Student: The target is a carboxypeptidase regulatory-like domain-containing protein from Hymenobacter: MVFLSFRAVAAGAGQAARITLLSSQAAPGRLKPQPATPPSAFPEYLAVKLLDAAGQPLGEAIVLEHPLRKTVEYTNEKQQLGQRLVSLPEAEFFVRLAPPAQATQVRVEEFADATLLAASSFPL

The starting design is a 68-residue minibinder: SDELIDEYLRELRRLFELSNREFRTARRLFRRILDEMEGDDDDSIEAVYMVLKQYYREREERRRRERQ

Folding the sequences together gives this model.
Amino acid sequence: MVFLSFRAVAAGAGQAARITLLSSQAAPGRLKPQPATPPSAFPEYLAVKLLDAAGQPLGEAIVLEHPLRKTVEYTNEKQQLGQRLVSLPEAEFFVRLAPPAQATQVRVEEFADATLLAASSFPL
Amino acid sequence: SDELIDEYLRELRRLFELSNREFRTARRLFRRILDEMEGDDDDSIEAVYMVLKQYYREREERRRRERQ
């Protein structure tokens, strides 16, 4: 399996984040099959894809909550549960993958309200 | 075993001087990765430790370059 770490940096109001690959590490072991997270789970999300040398997608995308815009829960003065959106200037985030032999790239796509804002690709 | 996981987490905290927040993040990540793996034996635990050790080593190096 492969562990990827990324950094996301906010680029200003209405702009897509800047995403960089910080590291890619192979490790022994196998990943369990994981249930897919639907894109509808988050208003803003990232989709992570593996690509072959020709840029063709390999398998389904991994969907992540946007690392710079997270929903957090809180209890107000009346002990009622509420939700708040937290914006961060930067964050690091991690992805675990089982790349097939053909995988040569990882692509990270940023979505807001089902609209692709930006995409970045990195060599594996 | 939980004891080995805790021992590795303390080692990460010591080596990289992790704050309380960073340590909580490392603990969650360690357990999350291990839960995603088909194995949970001591070899699997060591593999996760080695990945996180390398990540924190690289992070420390990046932080030095950014201060220069």
């Amino acid at each position: 399996m492969v562990f990827l770490s990324f950094r996301a940096v906010a680029a200003g109001a209405g702009q897509a984040a800047r995403i960089t690959l910080l590291s890619s590490q192979a490790a022994p072991g196998r990943l369990k099959p994981q249930p897919a997270t639907p894109p509808s789970a988050f208003p803003e999300y990232l989709a992570v894809k593996l690509l072959d040398a020709a840029g063709q997608p390999l398998g389904e995308a991994i969907v992540l909550e946007h690392p710079l815009r997270k929903t957090v829960e809180y209890t107000n003065e009346k002990q009622q549960l509420g939700q708040r959106l937290v914006s961060l200037p930067e964050a690091e985030f991690f992805v675990r993958l089982a790349p097939p032999a053909q995988a040569t790239q990882v692509r990270v796509e940023e979505f807001a309200d089902a609209t692709l804002l930006a995409a970045s690709s990195f060599p594996l | 075993s939980d004891e080995l996981i805790d021992e590795y987490l303390r080692e990460l905290r010591r080596l990289f001087e992790l704050s309380n927040r960073e340590f909580r993040t490392a603990r969650r990540l360690f357990r999350r990765i291990l839960d995603e793996m088909e194995g949970d034996d001591d070899d699997s635990i060591e593999a996760v430790y080695m990945v996180l050790k390398q990540y924190y080593r690289e992070r420390e190096e990046r932080r030095r370059r950014e201060r220069q």

How does it sit?

Tutor: All structures and binding outcomes here come from computation, not measurement. The binder's second and third helices cover target strands bearing Met1, Phe3, Gln25, Phe94 and Arg96. Binder Glu36 and Glu38 make backbone hydrogen bonds with Lys32 and Arg30 in a target loop.

Student: Binder Leu29 rests on target Phe94, and binder Glu66 pairs with target Arg7. Which way would Leu29Ile with Glu66Asp move predicted binding?

Tutor: Downward. Ile29 still meets Phe94, but the shorter Asp66 loses the salt bridge. Either substitution could be responsible.

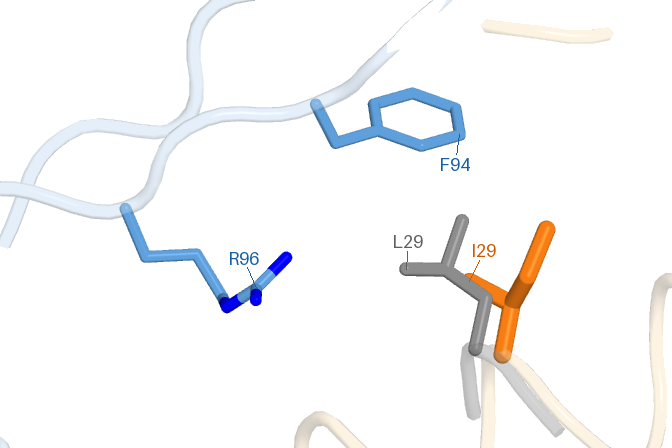
Leu29Ile near target Phe94 and Arg96, with the old side chain gray, the new one orange and target residues blue. In every panel, a dashed line is a polar contact in that particular model; only those that persist from model to model count as bonds in the text.

Student: Met37, in the binder's loop, lies against target Met1. Could Met37Gln tighten the predicted hold?

Tutor: No, it is far looser, and no reliable pose emerges. Glutamine is similar in length but polar, which probably suits this greasy contact poorly.

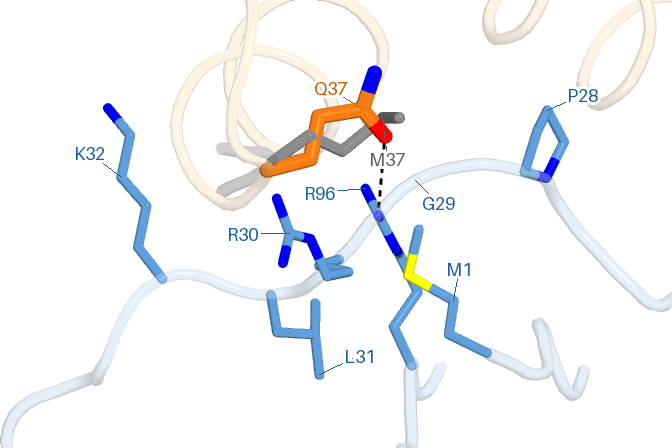
Met37Gln near target Met1 and Pro28 through Lys32.

Student: Binder Ile33 touches target Phe3 and Arg96, while binder Glu46 has no lasting partner. Is Ile33Thr with Glu46Arg predicted to bind worse?

Tutor: No, better, so this becomes the running best. Thr33 keeps both contacts and Arg46 makes none. Binder Glu58 gains a hydrogen bond to target Gln25, while binder Arg62 loses its salt bridge to target Glu92. A small polar residue may suit Arg96's surroundings, but neither substitution is isolated.

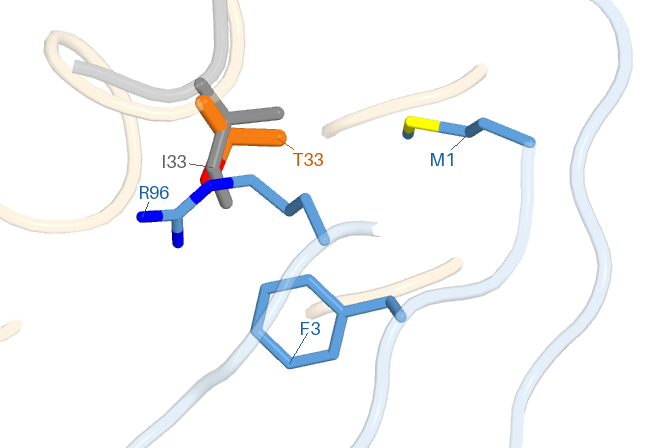
Ile33Thr beside target Met1, Phe3 and Arg96.

Student: Binder Arg32 lies against target Arg96. Is Arg32Lys a predicted upgrade?

Tutor: More of a sidegrade, and the running best stands. Lysine also touches Arg96, presumably leaving the like-charge pairing much as it was.

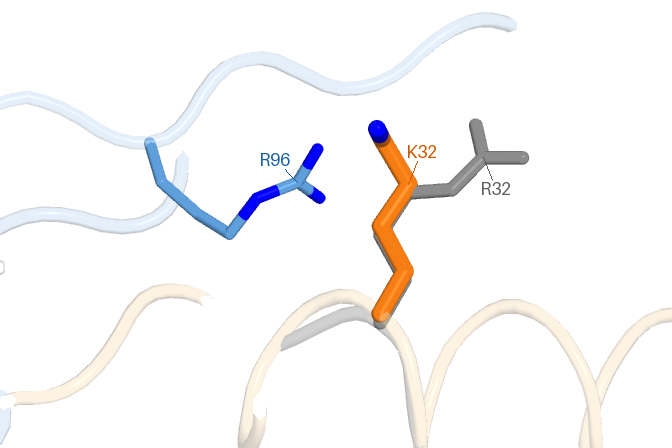
Arg32Lys beside target Arg96.

Student: Binder Leu34 has no stable contact, Met37 meets target Met1, Val51 meets target Phe3 and Gln25, and Glu66 grazes target Arg7. Where do Leu34Tyr, Met37Val, Val51Leu and Glu66Ala together send predicted binding?

Tutor: Sharply downward. Tyr34 and Ala66 have no lasting partners, Val37 keeps Met1, and Leu51 adds target Ala26 and Ala27. Binder Ala47 leaves target Pro28. The contacts don't identify a culprit.

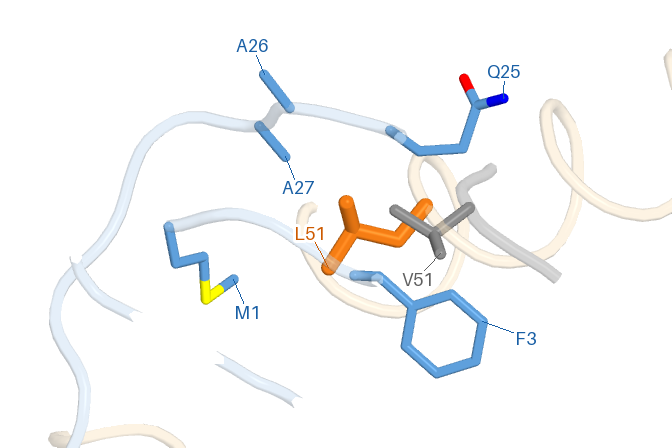
Val51Leu among target Met1, Phe3, Gln25, Ala26 and Ala27.

Student: Could Met37Val alone, at that contact with target Met1, give a tighter modelled hold?

Tutor: No, a looser one. Valine still reaches Met1, but its short, branched side chain probably fits less well than flexible methionine.

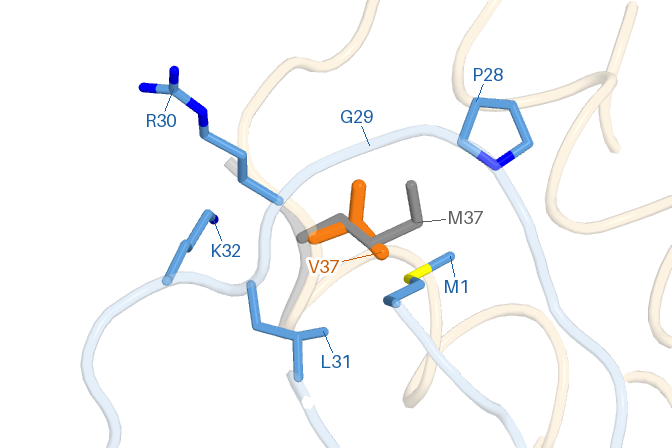
Met37Val near target Met1 and Pro28 through Lys32.

Student: Binder Ala47 sits against target Pro28. Is Ala47Ser expected to bind worse?

Tutor: No, better, and it is carried forward. Serine hydrogen-bonds to Pro28's backbone. Binder Met37 also gains target Gly29, Val51 gains target Met1, and Tyr55 gains target Phe3, suggesting that the small hydroxyl helps seat the whole interface.

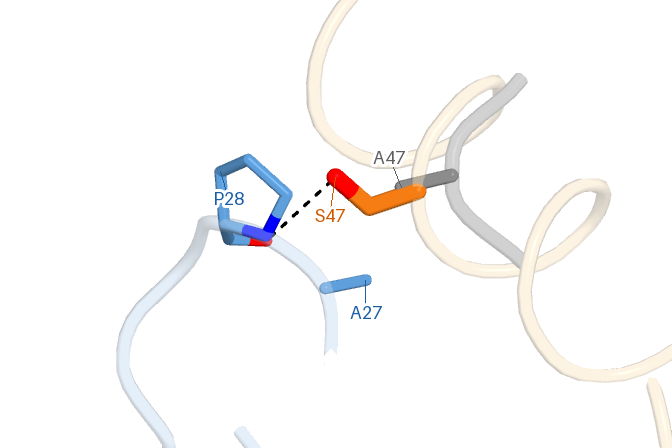
Ala47Ser beside target Ala27 and Pro28.

Student: Binder Arg32 is near target Arg96. Binder Tyr55 covers target Phe3, Ser5 and Phe94 and hydrogen-bonds to Glu92. Is Arg32Tyr with Tyr55Phe a predicted upgrade?

Tutor: No, a large downgrade. Tyr32 finds no steady partner, and Phe55 loses both Glu92 and Phe3. The missing hydroxyl is a suspect, though this pair cannot establish that.

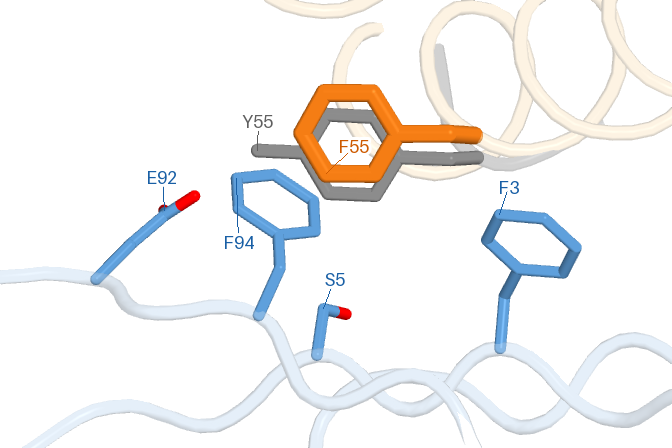
Tyr55Phe among target Phe3, Ser5, Glu92 and Phe94.

Student: Binder Thr33 touches target Arg96, Met37 target Met1 and Gly29, Ser47 target Pro28, and Val51 target Met1, Phe3, Gln25 and Ala27. How would Thr33Trp, Met37Trp, Ser47Tyr and Val51Asn shift predicted binding?

Tutor: Far downward, with no dependable pose. Bulky rings may crowd the interface while asparagine puts a polar group on a largely nonpolar patch, but these effects can't be separated.

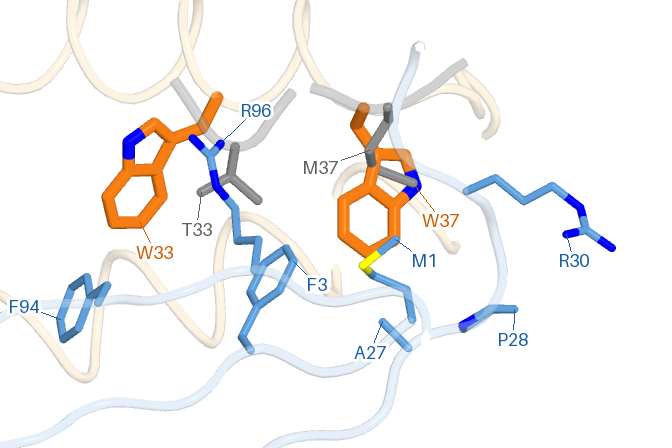
Met37Trp and Thr33Trp near target Met1, Phe3, Pro28 and Arg96.

Student: With Ser47 present, binder Met37 touches target Met1 and Gly29. Could Met37Val tighten the predicted hold now?

Tutor: No, it loosens greatly. Valine keeps only Met1. Binder Val51 also loses target Met1 and Ala27, and Tyr55 loses target Phe3. Methionine's reach seems to support its neighbors' packing too.

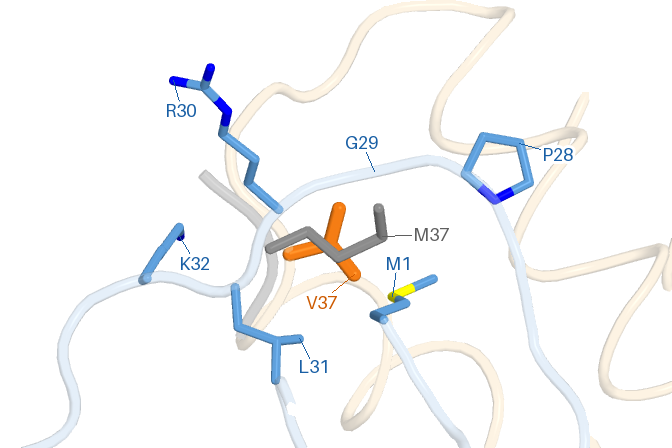
Met37Val near target Met1, Gly29 and neighboring loop residues.

Student: Binder Leu29 touches target Phe3 and Phe94, Arg32 faces target Arg96, Val51 covers the patch around target Phe3, and Arg62 engages target Leu22 and Glu92. Is the candidate with Leu29Ile, Arg32Tyr, Val51Gly and Arg62Gln predicted to bind worse?

Tutor: Yes, much worse, and its placement is uncertain. Glycine plausibly leaves a cavity and glutamine cannot form the salt bridge, but the blame may be shared.

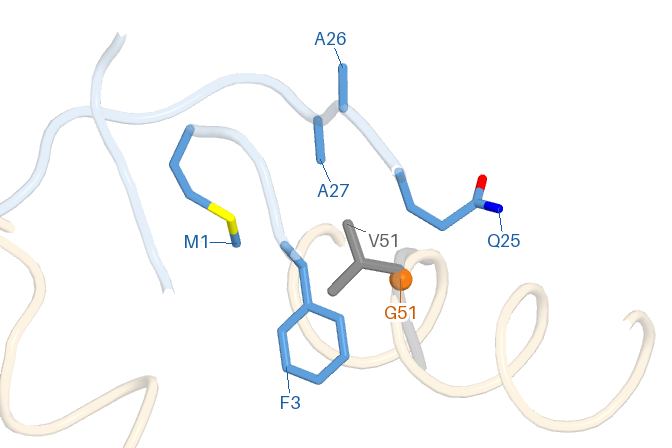
Val51Gly, laid onto the earlier design's pose, near target Met1, Phe3 and Gln25 through Ala27.

Student: Binder Tyr55 spans target Phe3, Ser5, Glu92 and Phe94, and binder Glu66 pairs with target Arg7. Is Tyr55Trp with Glu66Lys an expected upgrade?

Tutor: No, a steep downgrade. Trp55 retains only Phe94. Lys66 forms a salt bridge with target Glu90 but sits near the positive Arg7. Both an oversized ring and repulsion could contribute.

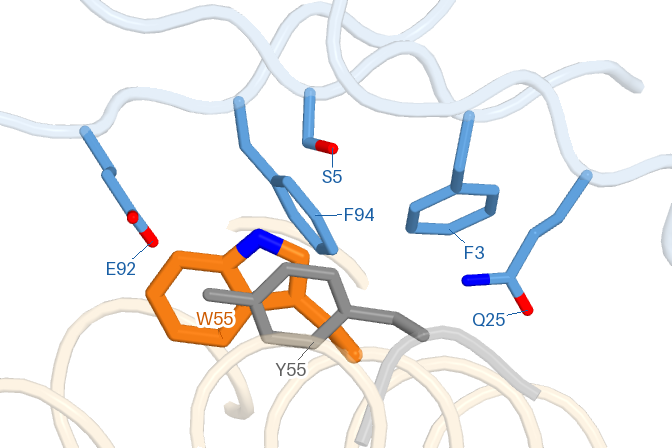
Tyr55Trp among target Phe3, Ser5, Gln25, Glu92 and Phe94.

Student: Tyr55Phe alone removes the binder hydroxyl that bonds to target Glu92. Which way does predicted binding go?

Tutor: Steeply down. Phe55 keeps only target Ser5, and binder Ser47 loses its bond to target Pro28. The hydroxyl probably anchors the ring, and with it the helix.

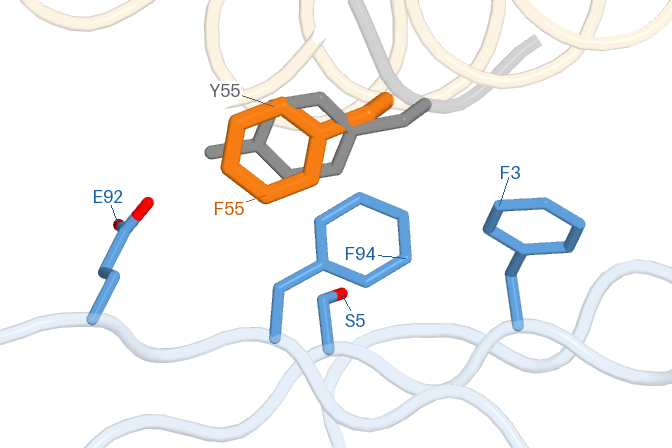
Tyr55Phe beside target Phe3, Ser5, Glu92 and Phe94.

Student: Binder Leu29 and Val51 both touch target Phe3, while binder Asp35 and Glu38 bond to the target loop at Lys32 and Arg30. Could Leu29Ser, Asp35His, Glu38Asp and Val51Ile strengthen the predicted hold?

Tutor: No, it weakens greatly. The backbone bonds survive, but Ser29 leaves Phe3 and only brushes target Phe94, Asp38 loses target Leu31, and Ile51 misses target Met1. Thinner nonpolar packing is a likely cause, though no substitution is isolated.

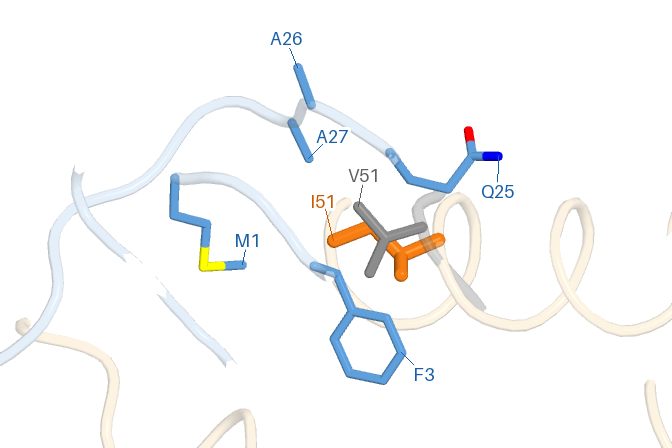
Val51Ile among target Met1, Phe3 and Gln25 through Ala27.

Student: Binder Arg32 still faces target Arg96, and binder Met50 skims target Ala27 and Pro28. Is Arg32Glu with Met50Ile predicted to bind worse?

Tutor: No, better, making it the running best. Glu32 forms a salt bridge with Arg96, and Ile50 settles against Ala27. Turning repulsion into attraction fits the neutral lysine result, but the new packing may also help.

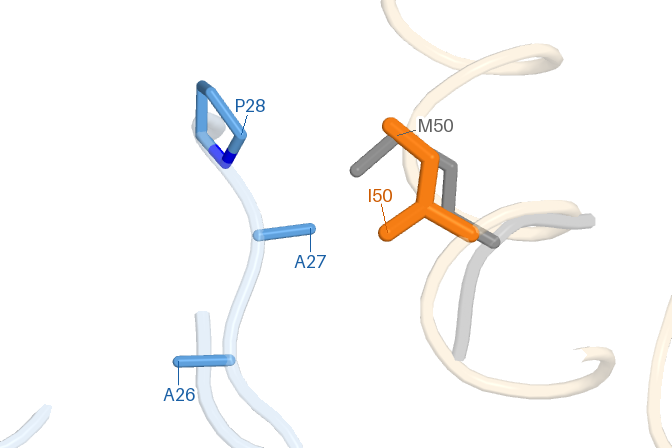
Met50Ile beside target Ala26, Ala27 and Pro28.

Student: Binder Glu36 pairs with target Arg96, Val51 covers the patch around target Phe3, Gln54 touches target Gln25, and Glu58 bonds to target Ser23 and Gln25. Are Glu36Gln, Val51Leu, Gln54Gly and Glu58Asp together a predicted upgrade?

Tutor: Yes, an upgrade, and all are kept. Gln36 gives up the salt bridge but retains its backbone bond to target Lys32, while binder Thr33 now hydrogen-bonds to Arg96. Leu51 covers the same patch, Gly54 bonds to Gln25 through its backbone, and Asp58 keeps its bonds and packs against Ser23. Smaller residues at 54 and 58 may let the helix sit closer. Leu51 also appeared in a losing candidate, so its own contribution is unknown.

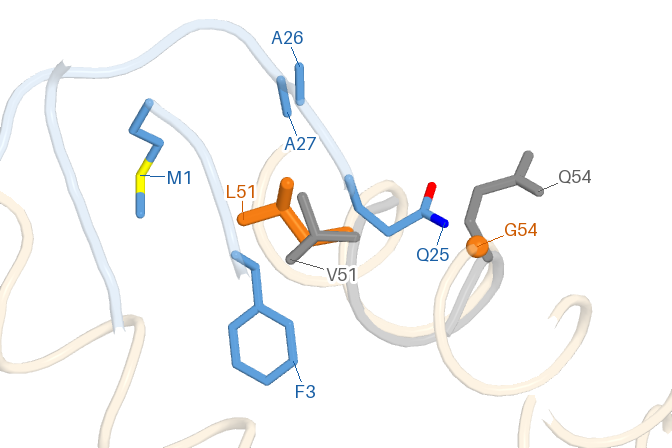
Val51Leu and Gln54Gly near target Met1, Phe3 and Gln25 through Ala27.

Student: Which design comes out best overall?

Tutor: That last candidate, with a confident modelled interface and far better predicted binding than the start. It carries Arg32Glu, Ile33Thr, Glu36Gln, Glu46Arg, Ala47Ser, Met50Ile, Val51Leu, Gln54Gly and Glu58Asp: SDELIDEYLRELRRLFELSNREFRTARRLFRETLDQMEGDDDDSIRSVYILLKGYYRDREERRRRERQ

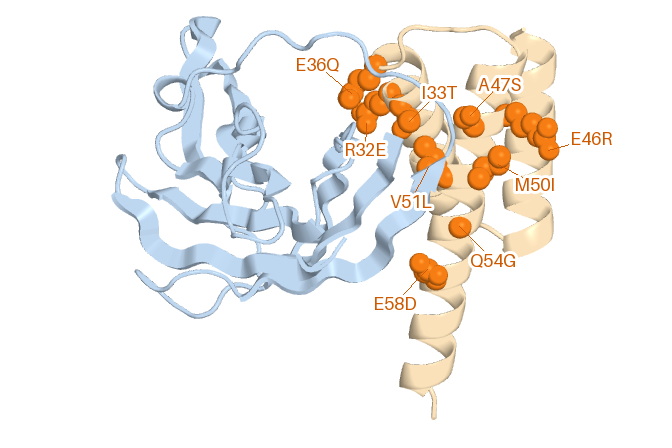
The final complex, with the target pale blue, the binder pale orange and side chains that differ from the start as orange spheres.

Student: What does this target want from a binder?

Tutor: The clearest predictions favor a long, flexible, nonpolar methionine at binder position 37 against target Met1, a serine at 47 bonding to target Pro28's backbone, and a tyrosine at 55 bridging target Phe3, Phe94 and Glu92.

On evidence from combined substitutions, they also favor aliphatic side chains at binder positions 29, 50 and 51 over target Phe94, Ala27 and Phe3, an acid at 32 and a small polar residue at 33 facing target Arg96, and compact residues at 54 and 58 beside target Gln25. Backbone bonds to the target's Arg30 and Lys32 persist in the best design.

They disfavor shortening binder position 37 or making it polar, and removing the hydroxyl at 55. Less certainly, they argue against crowding the interface with tryptophans or giving up nonpolar bulk at 29 and 51.